A binder for this nuclear transport factor 2 family protein from Deinococcus faces a mixed surface. Aromatic and aliphatic side chains lie close to charged ones, and the surrounding loops offer backbone groups for hydrogen bonding. The problem is to cover the nonpolar parts while leaving the polar groups suitable partners.

The target sequence is: MIEQLIQVYFDGLYTSDPQKLSRVFHPQAHYITPSQGDFLQLSLQAYLQRVSQRTSLEGSGFIRTDHIEQIELLTEDTALAVVKCSLPGRHFTDLLALVKTEGRWTIVSKVFHWEPLPDSERMTP

The starting design, a 79-residue minibinder, is: GKAQQARFLAMLRELLAKEPGEAERQALIAILRRMIAAATPEERDDKRFYQQLLRLAERDAKGYESALTMVTHFLEGPH

Here is the predicted structure of the unmutated complex.
């Protein structure tokens, strides 16, 4: 189901695991953000290469605040999700477009905004 | 501002390229204290992150390891 796929997505982000992320993304998926004042777009391959170079937060004590705000099934094979997560010093809001092909849901578009982590949702020891 | 913050982040990158040790732990603490002291009101959320890293780095060796991991991840950009 889409919820379980999104949980794998959150886990992949937290652990910086390109194999987990490759399983939840469609091969032709796009990664897009305007948050730096410049439009950034990556192919899945470029995104996964970036992830492969990232430090894992596993064992770090960083407290995850990831959650699903909304899932909207548009048809049996198309959906939208709004999800939120945090990483050190940053908070992200993702708009995910999903499709189901050959019985399997994948993310075809990750569009997101990020900002400094709000004080009320900050890490705790 | 952003120019000052960029200079501090460059200092952090240089420090993180070294092997961790007690001297490196003290250097991280000093940089974080300077970043906290220099933070503007518009940078209060950044300041709070630096304060959390500082508490970890000051706590013990495990806390220092956690602070290193988190600051390294932060410097590596968006998700």
């Amino acid at each position: 189901m889409i919820e379980q796929l999104i949980q794998v997505y959150f886990d992949g982000l937290y652990t910086s695991d390109p194999q987990k992320l490759s399983r939840v993304f469609h091969p032709q998926a796009h990664y897009i953000t305007p948050s730096q004042g410049d439009f950034l777009q990556l192919s899945l391959q470029a995104y996964l290469q970036r992830v492969s170079q990232r430090t894992s937060l596993e064992g770090s004590g960083f407290i995850r605040t990831d959650h699903i705000e909304q899932i909207e099934l548009l048809t049996e094979d198309t959906a939208l999700a709004v999800v939120k997560c945090s990483l050190p010093g940053r908070h992200f809001t993702d708009l995910l477009a999903l499709v189901k092909t050959e019985g399997r849901w994948t993310i075809v578009s990750k569009v997101f905004h990020w900002e400094p982590l709000p004080d009320s949702e900050r890490m705790t020891p | 501002g952003k120019a000052q913050q960029a200079r501090f982040l460059a200092m952090l990158r240089e420090l993180l390229a070294k092997e961790p040790g007690e001297a490196e732990r003290q250097a991280l603490i000093a940089i974080l204290r300077r970043m906290i002291a220099a933070a503007t009101p518009e940078e209060r959320d950044d300041k709070r992150f630096y304060q959390q890293l500082l508490r970890l780095a000051e706590r013990d060796a495990k806390g220092y390891e956690s602070a290193l991991t988190m600051v390294t991840h932060f410097l590596e950009g968006p998700h």

Its third and fourth helices lie against the target's loops, and its tail, ending in P78 and H79, reaches the target's F92 and F112. Each round makes one substitution in the incumbent, the best design so far. All structures and changes in binding described here come from computation, not experiment.

## Round 1: K62R

K62R, in helix 4, is predicted to be beneficial. The lysine only grazes the target's G59, and the arginine makes no lasting contact, so local interactions do not explain the gain. Elsewhere, binder L53 and L56 now meet the target's M123 and T124, respectively. The variant becomes the incumbent.

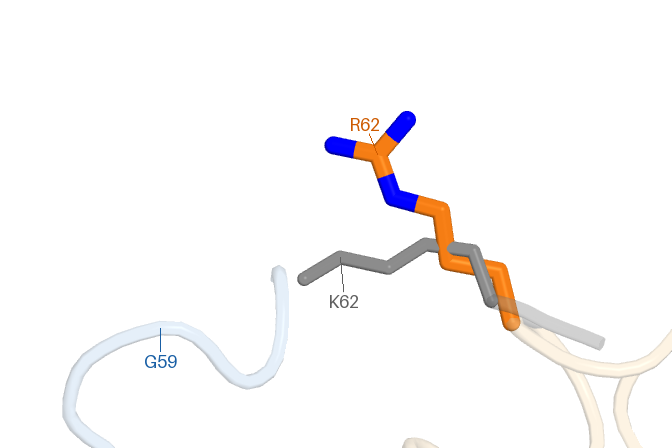
K62R near the target's G59, with the old side chain in gray, the new one in orange and target residues in blue. These views use one predicted model apiece and draw its polar contacts as dashes; some don't hold up in repeat predictions, and the text doesn't count them.

## Round 2: H73R

H73R is predicted to be strongly deleterious. The helix 4 histidine rests against the target's L57, L87 and P88 and hydrogen-bonds to R54. With arginine, no reliable binding arrangement emerges. A long, positive side chain probably suits neither this nonpolar niche nor the neighboring target arginine. H73 stays.

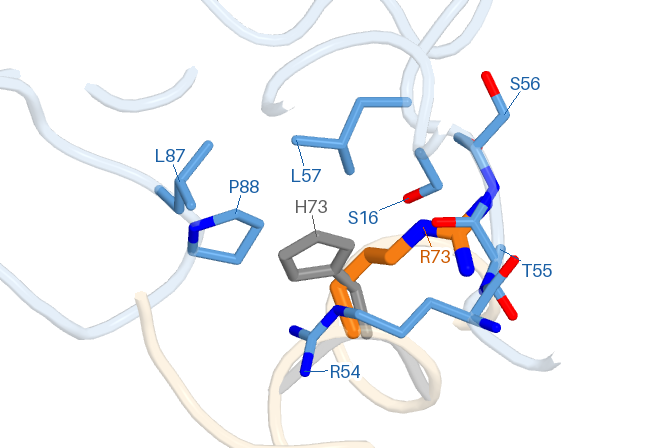
H73R laid onto the earlier design's pose, near the target's R54, L57, L87 and P88.

## Round 3: D45E

Lengthening an acidic side chain in helix 3, D45E, has a deleterious predicted effect. Contact moves from the target's P116 to L117 and P118. The binder's tail gains interactions, but its R48 loses the target's D119, and its F49 and L53 lose M123. The cost may lie in this loosening of helix 3. The incumbent stands.

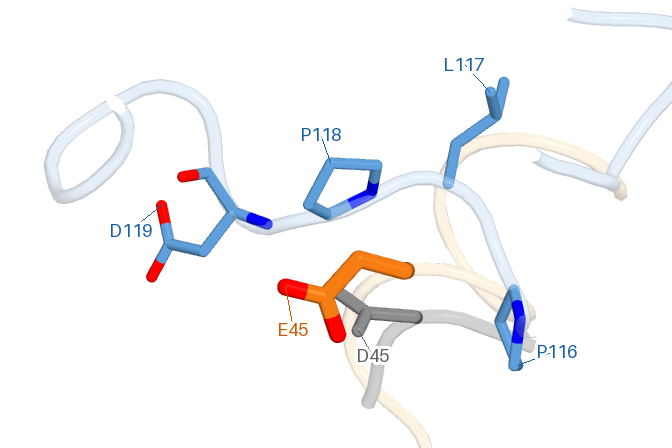
D45E beside the target's P116, L117, P118 and D119.

## Round 4: L16R

In helix 1, L16R is predicted to be beneficial. The leucine has no steady partner, whereas the arginine reaches the target's T55, and binder R13 gains a hydrogen bond to the backbone of target Q53. Drawing helix 1 into the interface may outweigh the loss of binder R48's salt bridge to D119 and binder L56's contact with T124. R16 joins R62 in the incumbent.

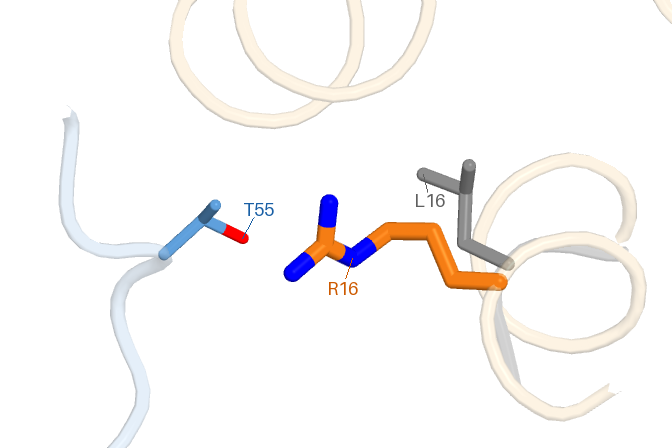
L16R near the target's T55, with the old binder laid onto the new pose.

## Round 5: Q52Y

The prediction for Q52Y, in helix 3, is neutral. Glutamine's hydrogen bond to the target's D119 gives way to tyrosine's contacts with S120 and M123, apparently an even trade. The substitution is not kept.

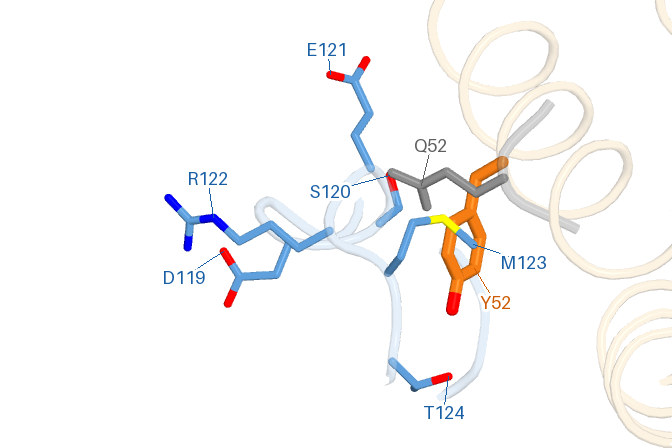
Q52Y beside the target's D119 through T124.

## Round 6: E76G

Removing a side chain from helix 4, E76G, is predicted to be deleterious. The glutamate lies against the target's R54 and T55 and hydrogen-bonds to both the backbone and side chain of T55. Glycine only brushes R50 and R54, and binder G77 and P78 lose hold of the target's R90 and F92, respectively. The glutamate, which is retained, seems to steady the start of the tail.

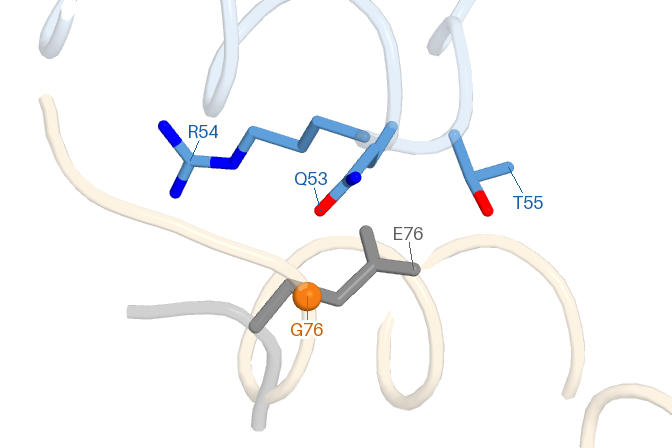
E76G beside the target's Q53, R54 and T55.

## Round 7: M70Q

M70Q is also expected to be deleterious. This helix 4 methionine spans the target's S60, F62, P88 and M123, while glutamine keeps only P88, and several nearby interactions lapse. The two side chains are similar in length, which suggests that the polar amide is a poor match for this largely nonpolar patch. The variant is discarded.

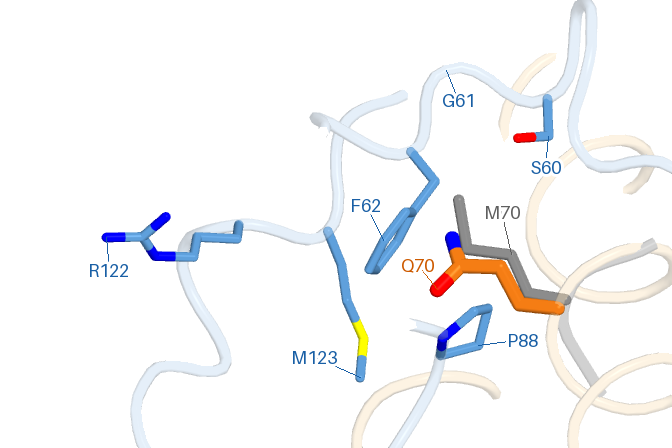
M70Q among the target's S60, F62, P88 and M123.

## Round 8: Q52R

Q52R is predicted to be neutral. In place of glutamine's hydrogen bond to the target's D119, arginine forms a salt bridge with it, touches M123 and bonds to the E121 backbone. Binder M70 meanwhile loses the target's S60. The new polar interactions may only repay the cost of displacing water, and Q52 remains.

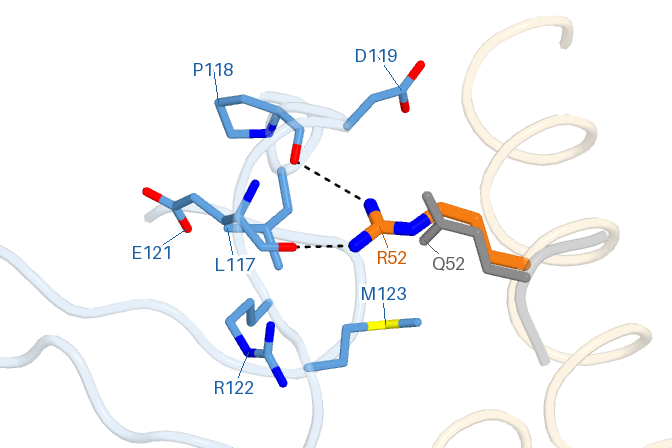
Q52R near the target's D119, E121 and M123.

## Round 9: R48K

Little predicted change follows from R48K in helix 3. The incumbent's arginine makes only glancing contact with the target's D119, and lysine finds no regular partner. The charge is preserved and there seems little to lose. The incumbent is unchanged.

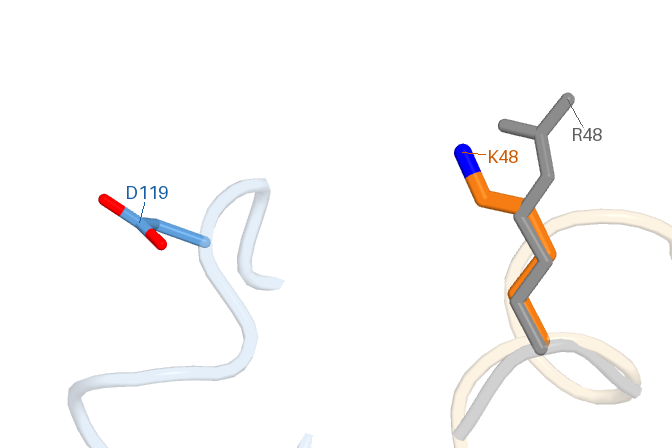
R48K near the target's D119.

## Round 10: E76D

Shortening the acid, E76D, is predicted to be deleterious. Aspartate preserves the hydrogen bonds to the target's T55 and the contact with R54, but no longer nestles against T55. Binder H73 also loses its hydrogen bonding to R54. Charge alone appears insufficient, and the longer glutamate stays.

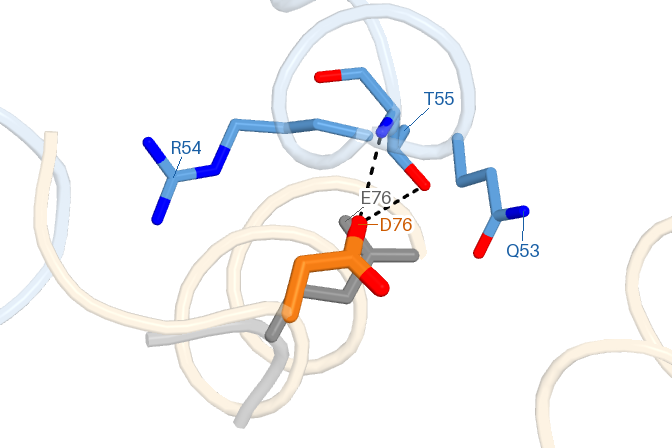
E76D beside the target's Q53, R54 and T55.

## Round 11: M70N

For M70N, the predicted effect is severely deleterious. Methionine's contacts with the target's S60, F62, P88 and M123 cannot be compared with new ones, because the variant has no dependable modelled placement. Asparagine is polar like glutamine and shorter still, so it plausibly fills the patch even less well. It is rejected.

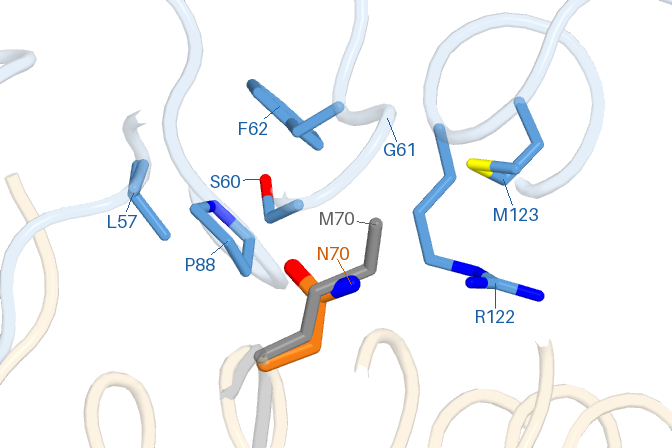
M70N laid onto the earlier design's pose, near the target's S60, F62, P88 and M123.

## Round 12: F74L

F74L, in helix 4, is computed to be deleterious. Phenylalanine covers the target's G89 and R90, and its backbone hydrogen-bonds to R90. Leucine keeps only a nonbonded contact with R90. Binder D46 gains a salt bridge to that arginine, but G77 and P78 lose the target's R90 and F92. A flat ring probably fits this loop better than a branched chain, and F74 is retained.

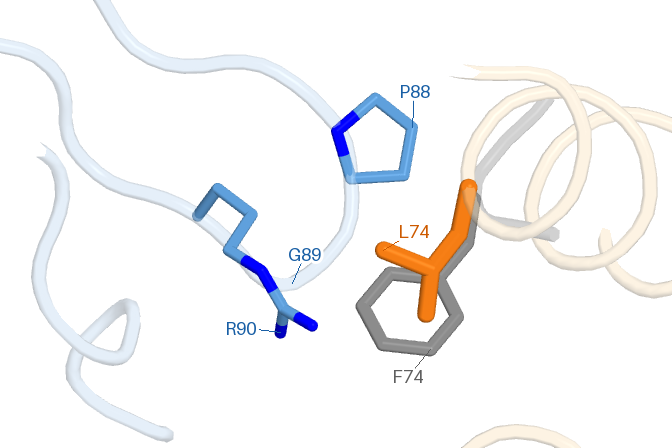
F74L against the target's P88, G89 and R90.

## Round 13: D45E

D45E, tried again now that the incumbent carries R16, is predicted to be neutral. Both acids touch the target's P116, and the only loss is binder M70's contact with S60. The earlier penalty may therefore depend on how helix 3 sits, rather than on glutamate itself. D45 stays.

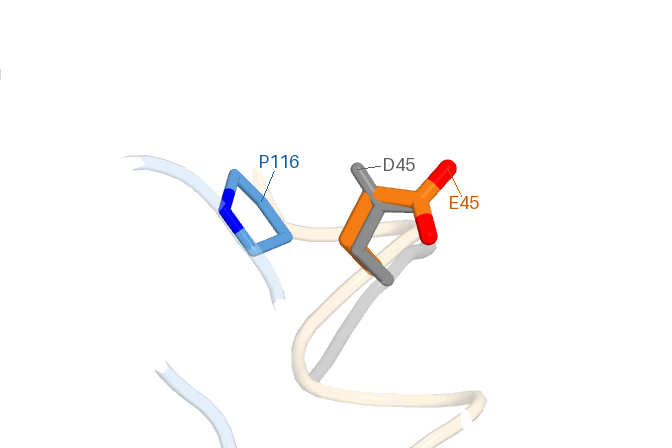
D45E beside the target's P116.

## Round 14: M70F

The prediction for M70F is beneficial. Phenylalanine keeps methionine's contacts with the target's S60, F62, P88 and M123 and extends to T124, although binder H73 gives up its hydrogen bonding to R54. Together with the two amides, this suggests that the patch rewards nonpolar bulk. F70 enters the incumbent.

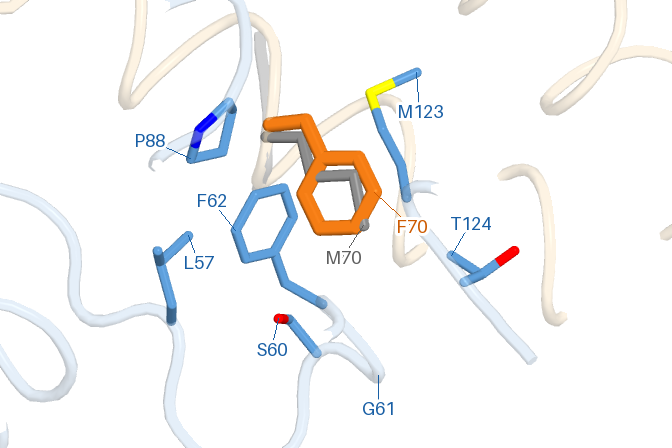
M70F among the target's S60, F62, P88, M123 and T124.

## Round 15: F74N

F74N is predicted to be strongly deleterious. The ring that covers the target's G89 and R90 is gone, and the variant cannot be placed with confidence. Leucine at least offered a nonpolar surface, while a small amide presumably supplies neither the shape nor the chemistry. The incumbent holds.

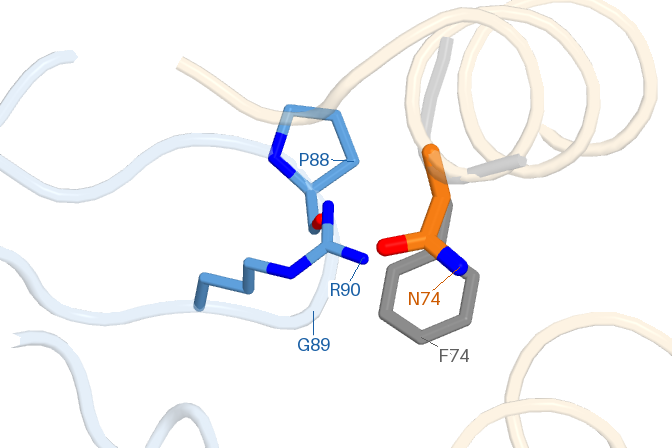
F74N laid onto the earlier design's pose, near the target's P88, G89 and R90.

## Round 16: E76D

With F70 in place, E76D is again predicted to be deleterious. Aspartate still hydrogen-bonds to the target's T55 but loses glutamate's close fit against it, and a new contact from binder H73 to T55 does not compensate. Here H73 has no bonding to R54 to lose, so the poorer fit at T55 is the likelier common cause. E76 is kept.

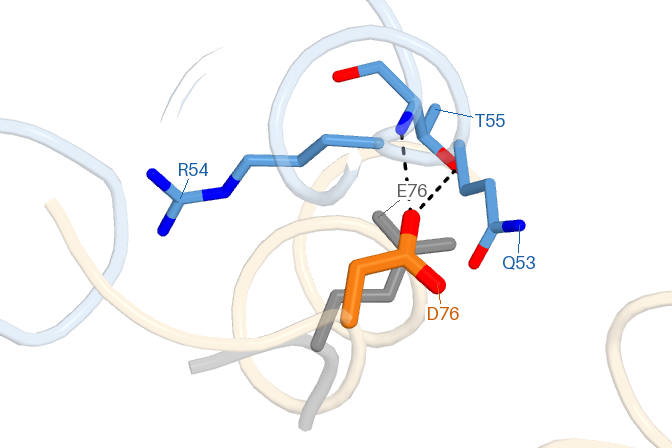
E76D beside the target's Q53, R54 and T55.

## What the target wants

The best design carries L16R, K62R and M70F, and is predicted to bind far better than the start. Its sequence is: GKAQQARFLAMLRELRAKEPGEAERQALIAILRRMIAAATPEERDDKRFYQQLLRLAERDARGYESALTFVTHFLEGPH

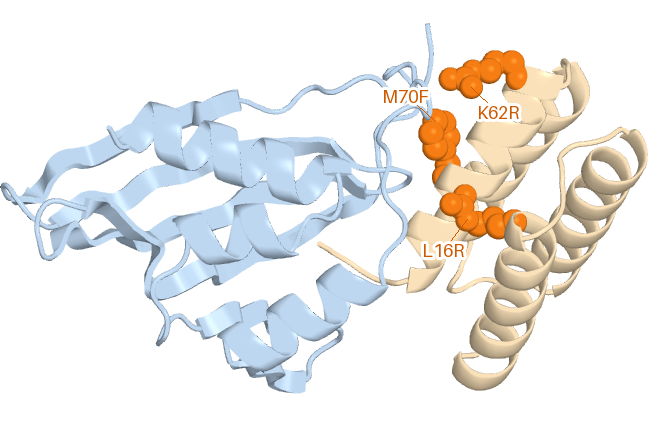
The whole final complex, with the target in pale blue, the binder in pale orange and the side chains that differ from the start as orange spheres.

The predictions favor an interface centered on helix 4. Binder position 70 prefers a large nonpolar side chain, with phenylalanine the best tried, against the target's F62, P88 and M123. Position 74 favors an aromatic ring over G89 and R90, position 73 histidine beside L57 and L87, and position 76 the full reach of glutamate at R54 and T55.

The binder's tail is never varied but is extensively engaged. P78 lies against the target's F92 and F112, while H79 sits among L13, L87 and those same rings, hydrogen-bonding to D94 and, through its backbone, to Y47 and K110.

At the margins, arginine is favored at binder positions 16 and 62, perhaps indirectly. In the final model R62 bonds to the target's G59 backbone, while helix 1 makes contact through R13 rather than R16. Positions 48 and 52 tolerate the substitutions tried without gain, and glutamate at 45 is neutral at best. What the predictions chiefly warn against is polar amides at 70, leucine or asparagine at 74, arginine at 73 and shortening the side chain at 76.